# Reviewing an antibody Fv against the flagellar protein FliT

An arginine near the end of a helix was the most distinctive residue of this site on FliT, a flagellar protein from the Terrabacteria group. Its side chain offered both a positive charge and a long stem to pack against. The binder was an antibody Fv, numbered sequentially along each of its VH and VL chains.

Target sequence: MSSDLDNLKMTYNRIYEVSLQIGQLIDRKLYSELVTFMNKKDQLLNEAGVLIEKLREKNEDVQSLTEICTKIQQQEQANIIALTSIRDEIKKELTKASKNTKLISAYSNTELKQGNILDYRQ

Starting design: VH: QVQLVESGPGRVKPSQTLSLTCTVSGDSISNSENWWNWIRQPAGKELEWIGRINDKGITYYNPSLKSRVTISVDRSKNEFSLTLNSVTAADTAVYFCGRSKRSSSIDYWGQGTLVTVSS VL: AIQMTQSPSTLSASVGDRVTITCRASQDVVIFLAWYQQKPGKAPKLLIYDADKLQSGVPTRFSGSGSGTEFTLTISSLQPDDFASYYCQQYFVFLTFGRGTKVEIK

Modelled complex:
């Protein structure tokens, strides 16, 4: 088992934890803090992307990552659903809609970048 | 009003499985706002969160215990359960169950049950 | 995992004293911080949640403050019933308790 695989497992565990934190911030409507944690998730996704490319170049077996990838994808889907529900609510309150719409658009556009979270579903 | 009561054996032999049940009254295990927690405290030592489960069966476990822990619900009995595999003396503790709303702090605690791991 | 550091570990005080207990998180926990009281042989009792909100039925001499990584529990005028151990706990990601602060009679 390579050190790159171990580092990717650690990075995915951190992405999972940040994704859970993002879920809490959405639930409590703590939107100013949400941007900080979205940026933290983006940095971790970029780190994961570098490690994924290294593992692909070595043809490493990554089956051991399936469980954590599934947990990340499930939590990210829940986060997107929660933000979408807020967007619909915000459309009815026009005076403050632009700030929250920007957050929803930013999150949706930066949702799990293709190739930064391995998809092992069969 | 809300009450949680832990039940299970007071002694478990090393390498065996610890199983506990928490019976809930004054609230429903199926309430979508609630999370149901297990916490333990060795004598004179720190509180350690074990994990939690919600009405949909979604679980979160303490990473340090995750490989040995299972939490489940029985909706028909209004109960939730803890299974801890391959116990050692380090697992001797008072075990509490607890309720939290919306993944918040734990507002209701059971009285606790002592589990001793010994031959 | 988020580590919680409480200080002091033991505190000697007299009835009527103002008592302050500090909790530091190893990572930003925003407002997701609770305080519990525990007496020997008993389950913990929730005092403060979301950093500064008083739980129903808790005396108003208890208050919480802080956000991010630094949090404080204050007892404005210590009563005989308040000699106990106090724990902070974060619930931003998983749940982690501090090691506790024992408040003893001087």

All structures and binding outcomes here were computed, and none was measured.

In the starting model, that arginine, target Arg28, formed a salt bridge with VL Asp50, while neighbouring Asp27 paired with VH Arg102. VL Phe32 lay against target Gln24, Arg28 and Leu30, and CDR-L3 ran along the helix from Glu17 to Leu25. Each mutant was compared with the working design, the best one found up to that point.

## VH S104Y + VL I31K + VL L95F

This mutant was predicted to bind more tightly than the start. In CDR-H3, VH Ser104 had only grazed target Arg28, whereas tyrosine packed against it. Adjacent VH Ser103 gained hydrogen bonds to target Gln24, Asp27 and Arg28, although VL Phe92 lost its backbone bond to Gln24.

In CDR-L1, VL Ile31 had rested on target Leu30, and its lysine replacement brought a like charge close to Arg28. VL position 95 made no lasting target contact as either residue. Closer CDR-H3 engagement may have helped, but no substitution could be credited alone. All three entered the working design.

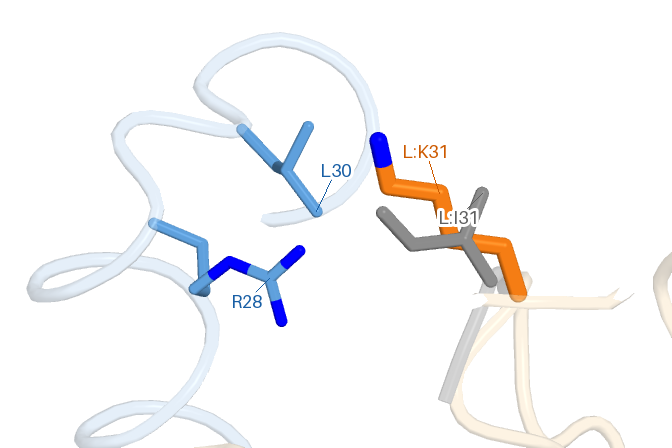
VL I31K is shown near target Arg28 and Leu30, with the old side chain in gray, the new one in orange and target residues in blue. In every panel, a dashed line is a polar contact in that particular model; the text counts only contacts that most of the models share.

## VL F32Y

Predicted binding became much weaker, and the substitution was dropped. VL Phe32, in CDR-L1, had packed against target Leu25, Arg28 and Leu30, but the tyrosine mutant could not be placed reliably. Tyrosine adds only a hydroxyl, so this largely nonpolar niche may have lacked room or a hydrogen-bonding partner for it.

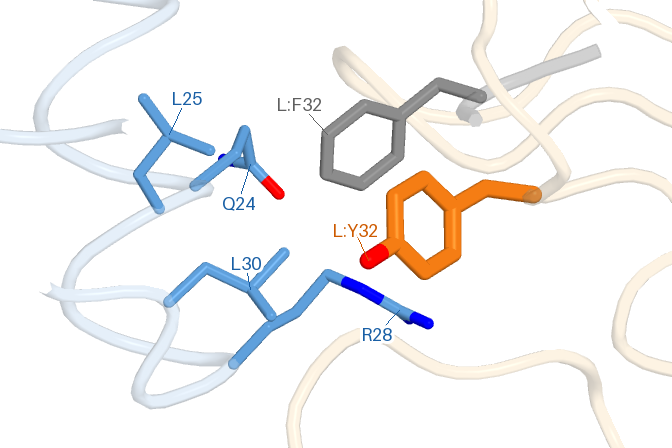
VL F32Y is shown with target Gln24, Leu25, Arg28 and Leu30.

## VL K31L

Leucine left predicted binding essentially unchanged. It removed the positive charge near target Arg28 and packed on Leu30, while VL Asp28 lost its packing on target Phe37. This looked like a sensible exchange, yet the position apparently accepted either kind of side chain. VL Lys31 stayed.

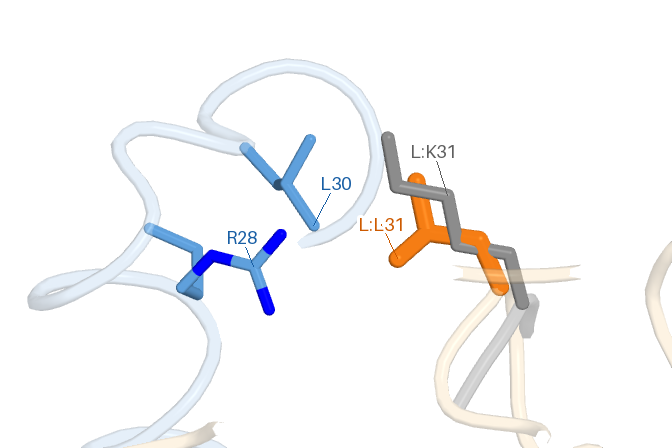
VL K31L is shown beside target Arg28 and Leu30.

## VH S103T + VH Y104W + VL F32R

The combination was predicted to bind far more weakly and was discarded. VH Ser103 had hydrogen-bonded to target Gln24, Asp27 and Arg28, with VH Tyr104 and VL Phe32 both packing on Arg28. No trustworthy model of the new complex emerged. An arginine between the target's leucines and beside its own arginine seemed a poor match, but the bulkier VH residues could also have contributed.

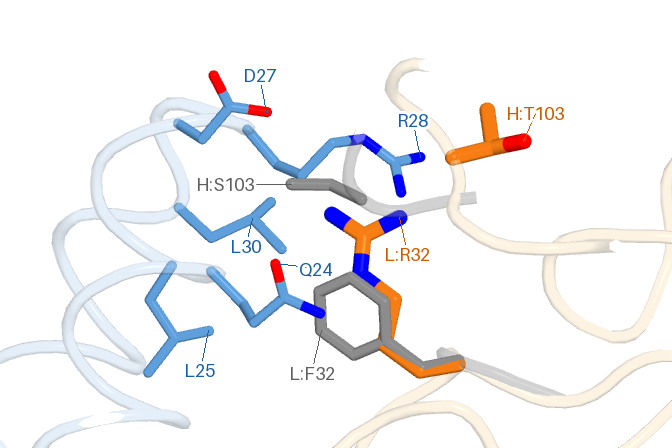
VL F32R and VH S103T, laid onto the earlier design's pose, are shown with target Gln24, Leu25, Asp27, Arg28 and Leu30.

## VL V93G

With glycine here, the Fv was predicted to bind more tightly. VL Val93, in CDR-L3, had packed on target Glu17, Leu20 and Gln21, whereas glycine made a backbone hydrogen bond to Gln24. VL Phe92 gained a backbone bond to target Gln21, VL Phe94 reached Tyr16, and VH Arg102 bonded to the backbone of Asp27.

In exchange, VH Ser103 lost its bond to target Gln24, and framework residue VH Lys66 lost both a salt bridge with Glu67 and a like-charge approach to Lys71. Removing the branched side chain probably let the loop's backbone settle against the helix. VL Gly93 joined the working design.

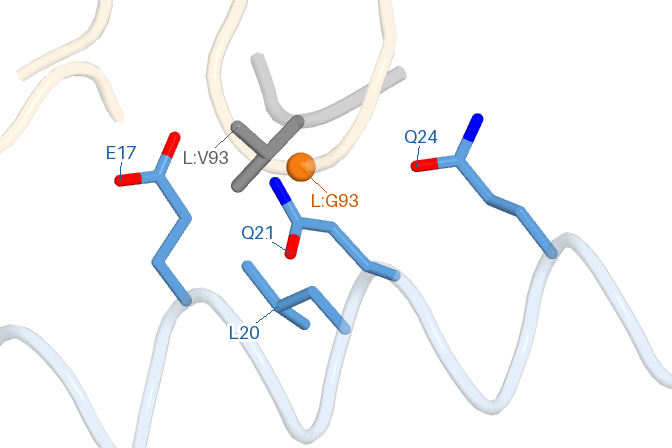
VL V93G is shown with target Glu17, Leu20, Gln21 and Gln24.

## VL F94Y

This substitution made no appreciable difference to predicted binding. Both rings, at this CDR-L3 position, packed on target Tyr16, Glu17 and Leu20, although the backbone hydrogen bond to Glu17 disappeared with tyrosine. Unlike VL position 32, this one seemed able to accommodate a hydroxyl. Phenylalanine was retained.

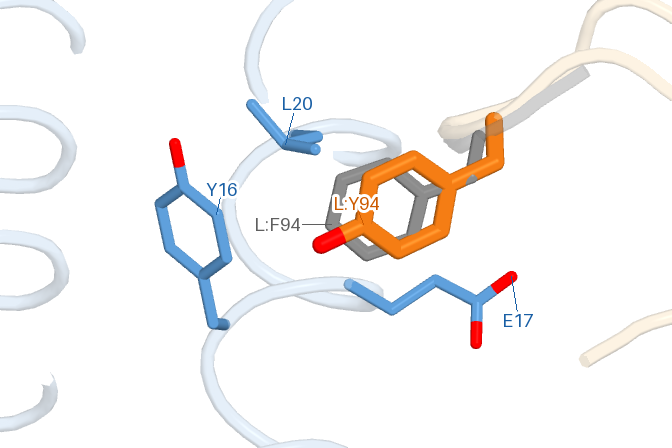
VL F94Y is shown against target Tyr16, Glu17 and Leu20.

## VH Y60N + VL F94K

Tighter binding was predicted for this pair. In CDR-H2, VH Tyr60 had packed on target Leu20 and hydrogen-bonded to Gln75, while the smaller asparagine bonded to Tyr16. VL Lys94 gave up the ring's contacts with target Tyr16 and Leu20 but kept the packing and backbone bond with Glu17. Its charge may have suited that acidic neighbour, though no salt bridge appeared.

VH Thr59 gained a backbone bond to target Lys71, and VH Ser103 packed and bonded with Asp27, while VH Arg102 lost its bond to the Asp27 backbone. Both substitutions were carried forward.

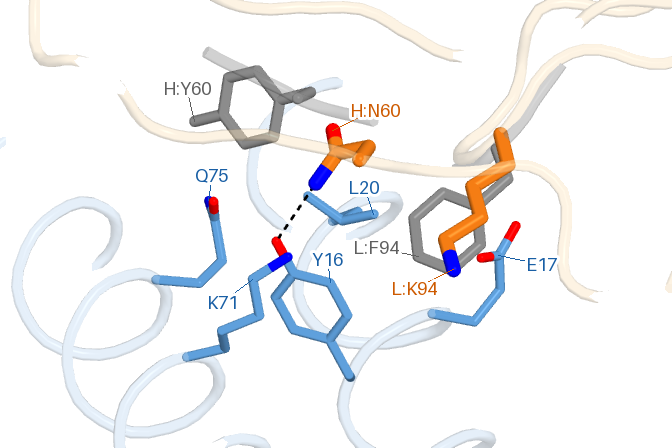
VL F94K and VH Y60N are shown with target Tyr16, Glu17, Leu20, Lys71 and Gln75.

## VH N60Y

Restoring tyrosine gave a mutant predicted to bind more weakly. The ring packed on target Tyr16 and Leu20 in place of the asparagine's hydrogen bond to Tyr16. Further away, VH Ser103 lost its packing on target Asp27 and Arg28, and VH Tyr104 its hydrogen bond to Arg28, suggesting that the bulkier residue shifted the Fv. This isolated a benefit of VH Asn60, at least alongside VL Lys94, and the asparagine stayed.

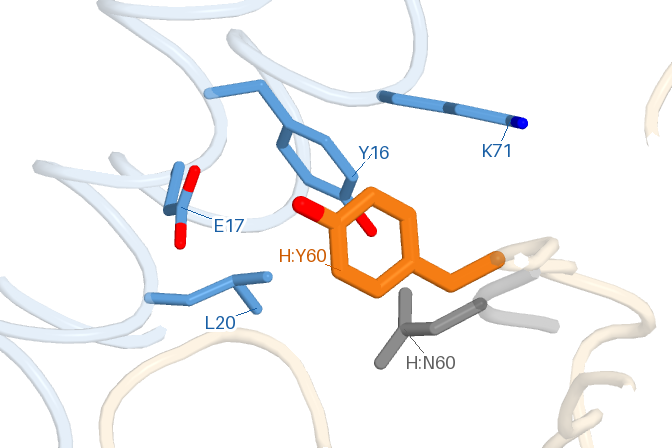
VH N60Y is shown with target Tyr16, Glu17, Leu20 and Lys71.

## VH Y104G + VL D28T

The mutant was predicted to bind about as tightly as the working design. Glycine surrendered the tyrosine's packing and hydrogen bond with target Arg28, and VH Ser103 also stopped packing there. In CDR-L1, VL Thr28 packed on target Phe37, which aspartate had only brushed, and VL Val30 reached Leu25. Either the gains offset the losses or the tyrosine contributed little. Neither substitution was kept.

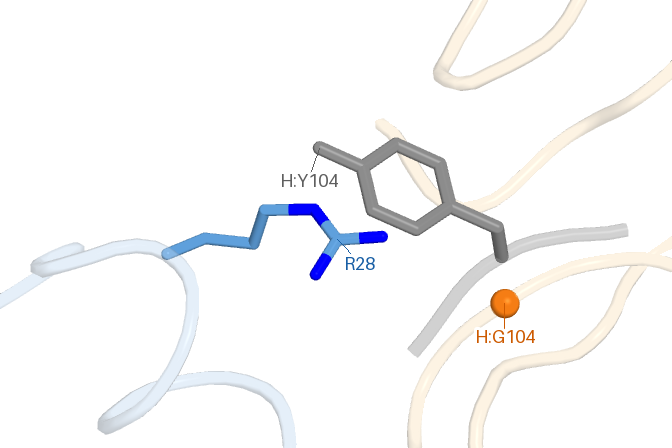
VH Y104G is shown beside target Arg28.

## VH Y104R

Predicted binding again held steady. Arginine still packed on target Arg28, but a like-charge approach replaced the tyrosine's hydrogen bond. Arginines can stack despite their charges, and the broader inference was that this position did not require an aromatic ring. VH Tyr104 remained.

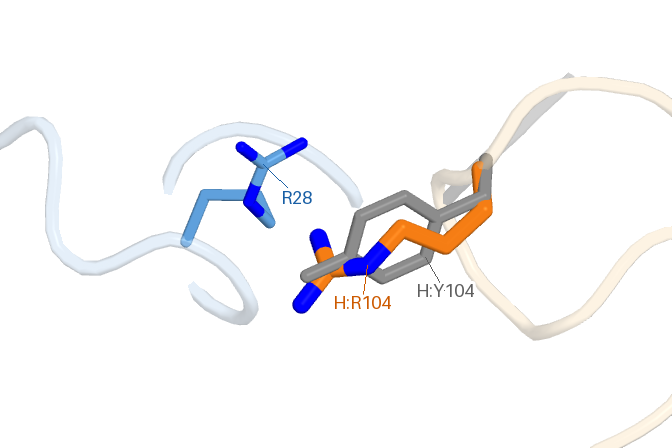
VH Y104R is shown next to target Arg28.

## VH Y104L + VL F92Y

Much weaker binding was predicted, and the pair was rejected. VL Phe92, in CDR-L3, had packed on target Gln21, Gln24, Leu25 and Phe37, and VH Tyr104 on Arg28. The mutant's position on the target was too uncertain to assign contacts. Since VH position 104 had tolerated very different residues, a hydroxyl in the closely packed VL site was the likelier cause, though it was not tested alone.

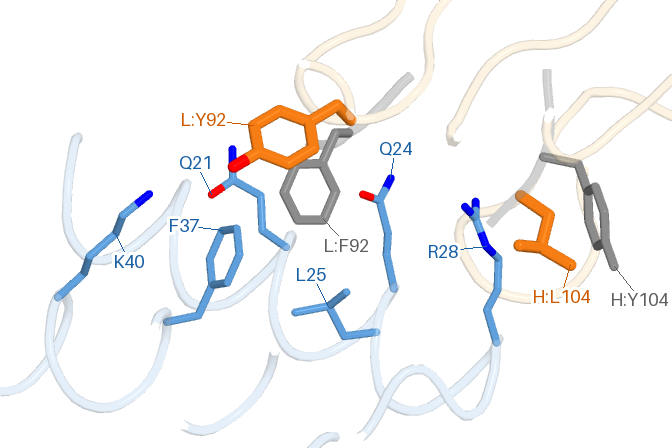
VL F92Y and VH Y104L are shown with target Gln21, Gln24, Leu25, Arg28, Phe37 and Lys40.

## VH Y104W + VL Y91F

These substitutions together were predicted to bind more weakly. Tryptophan lost the tyrosine's hold on target Arg28 and found no stable contact. In CDR-L3, VL Phe91 kept the backbone bond that tyrosine had made to target Gln24. VH Ser103 lost its bond to Asp27 and its packing on Asp27 and Arg28, so either the larger ring or the missing hydroxyl may have unsettled CDR-H3. The working design was unchanged.

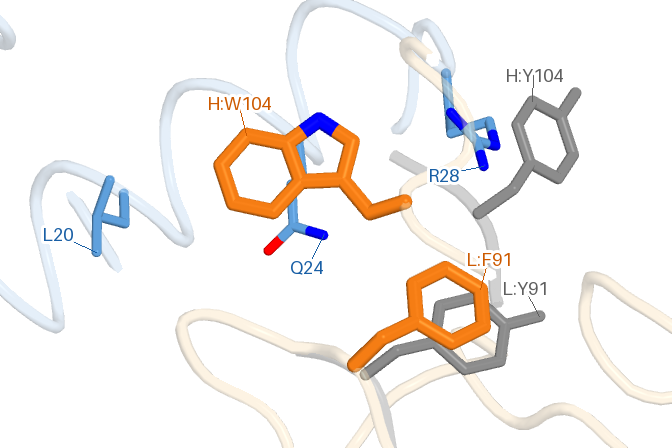
VH Y104W and VL Y91F are shown with target Leu20, Gln24 and Arg28.

## VH I58T + VL D50I

This mutant was predicted to bind far more weakly and was set aside. VH Ile58, in CDR-H2, had only skimmed target Tyr16, whereas VL Asp50, in CDR-L2, had formed the salt bridge with Arg28. No dependable binding geometry was found afterwards. Isoleucine cannot balance an arginine's charge, making the lost salt bridge the more plausible explanation, although the substitutions were not separated.

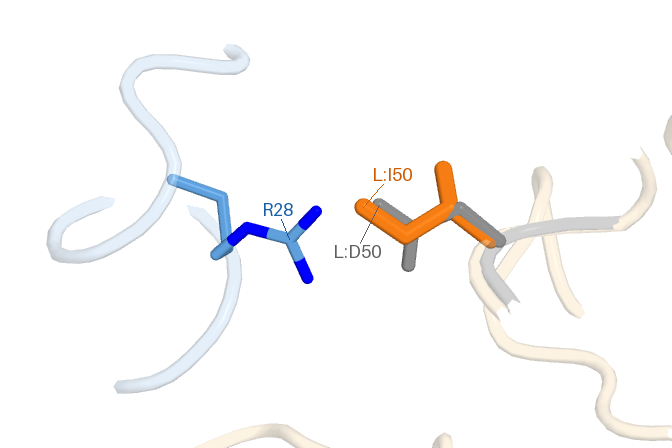
VL D50I, laid onto the earlier design's pose, is shown with target Arg28.

## VH I58F + VH N60F

With both phenylalanines in CDR-H2, predicted binding was much weaker. VH position 58 exchanged a glancing contact with target Tyr16 for one with Gln74. VH Phe60 packed on target Leu20 and lacked the asparagine's bond to Tyr16. The direction agreed with the tyrosine reversion, but these contacts did not explain the size of the drop. Neither substitution was adopted.

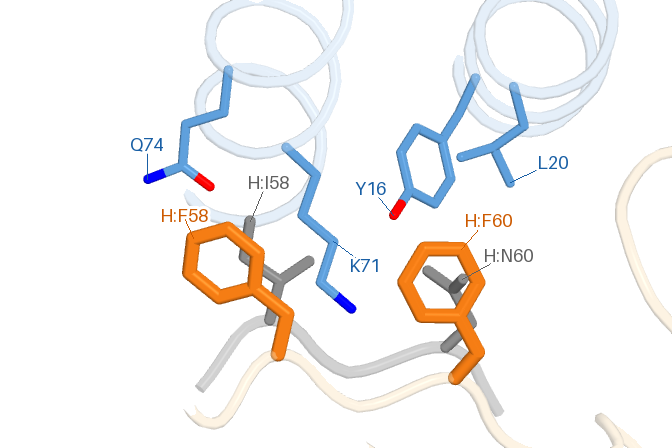
VH N60F and VH I58F are shown with target Tyr16, Leu20, Lys71 and Gln74.

## VL K31L + VL Y91H

The pair was predicted to bind more weakly and was not kept. VL Leu31 preserved packing on target Leu30 without the charge near Arg28, and VL His91 preserved the backbone bond to Gln24. VH Ile58 gained packing on target Gln74 and VL Val30 on Leu25, but VH Ser103 lost its hold on Asp27 and its backbone bond to Arg28.

VL K31L had been neutral in an earlier background, which pointed tentatively to the histidine. Both mutants lacking VL Tyr91 loosened VH Ser103, so that tyrosine may have supported CDR-H3.

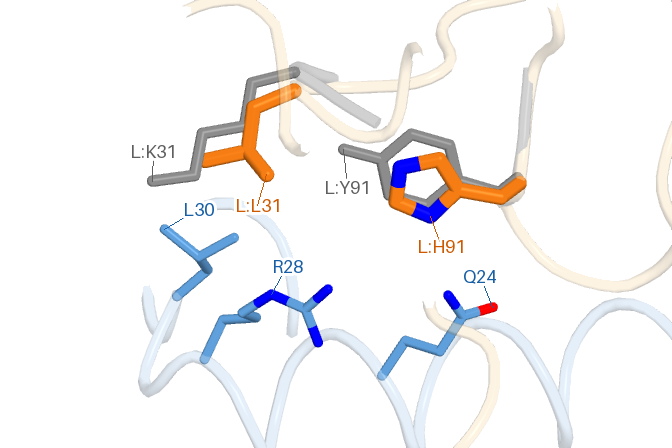
VL K31L and VL Y91H are shown with target Gln24, Arg28 and Leu30.

## The final design

The best design overall carried VH Y60N + S104Y and VL I31K + V93G + F94K + L95F. It was predicted to bind far more tightly than the start, with a confidently modelled interface.

Final design: VH: QVQLVESGPGRVKPSQTLSLTCTVSGDSISNSENWWNWIRQPAGKELEWIGRINDKGITNYNPSLKSRVTISVDRSKNEFSLTLNSVTAADTAVYFCGRSKRSYSIDYWGQGTLVTVSS VL: AIQMTQSPSTLSASVGDRVTITCRASQDVVKFLAWYQQKPGKAPKLLIYDADKLQSGVPTRFSGSGSGTEFTLTISSLQPDDFASYYCQQYFGKFTFGRGTKVEIK

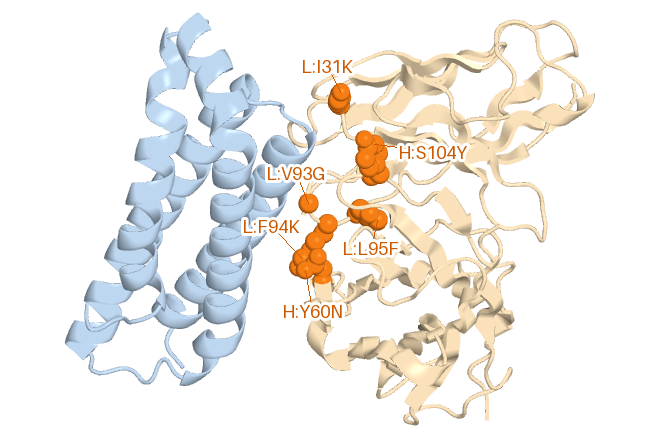
The whole final complex is shown with the target in pale blue, the binder in pale orange and the side chains that differ from the start as orange spheres.

## What FliT wants from a binder

Around target Asp27 and Arg28, the predictions favored designs with complementary charges at VH Arg102 and VL Asp50, and with VH Ser103 hydrogen-bonded alongside. Over target Leu25, Leu30 and Phe37, they favored phenylalanine at VL positions 32 and 92. Along the helix, they preferred VL Gly93, with the CDR-L3 backbone bonding to target Glu17, Gln21 and Gln24. Near target Tyr16, small, polar VH Asn60 was preferred to an aromatic ring, in a design that also carried VL Lys94.

VL positions 31 and 94 and VH position 104 allowed some variety. The clearest changes to avoid were tyrosine at VL position 32 and a return to tyrosine at VH position 60. On the less direct evidence of combined substitutions, the predictions also discouraged a hydroxyl on VL Phe92, replacement of VL Asp50 or Tyr91, and a pair of phenylalanines at VH positions 58 and 60.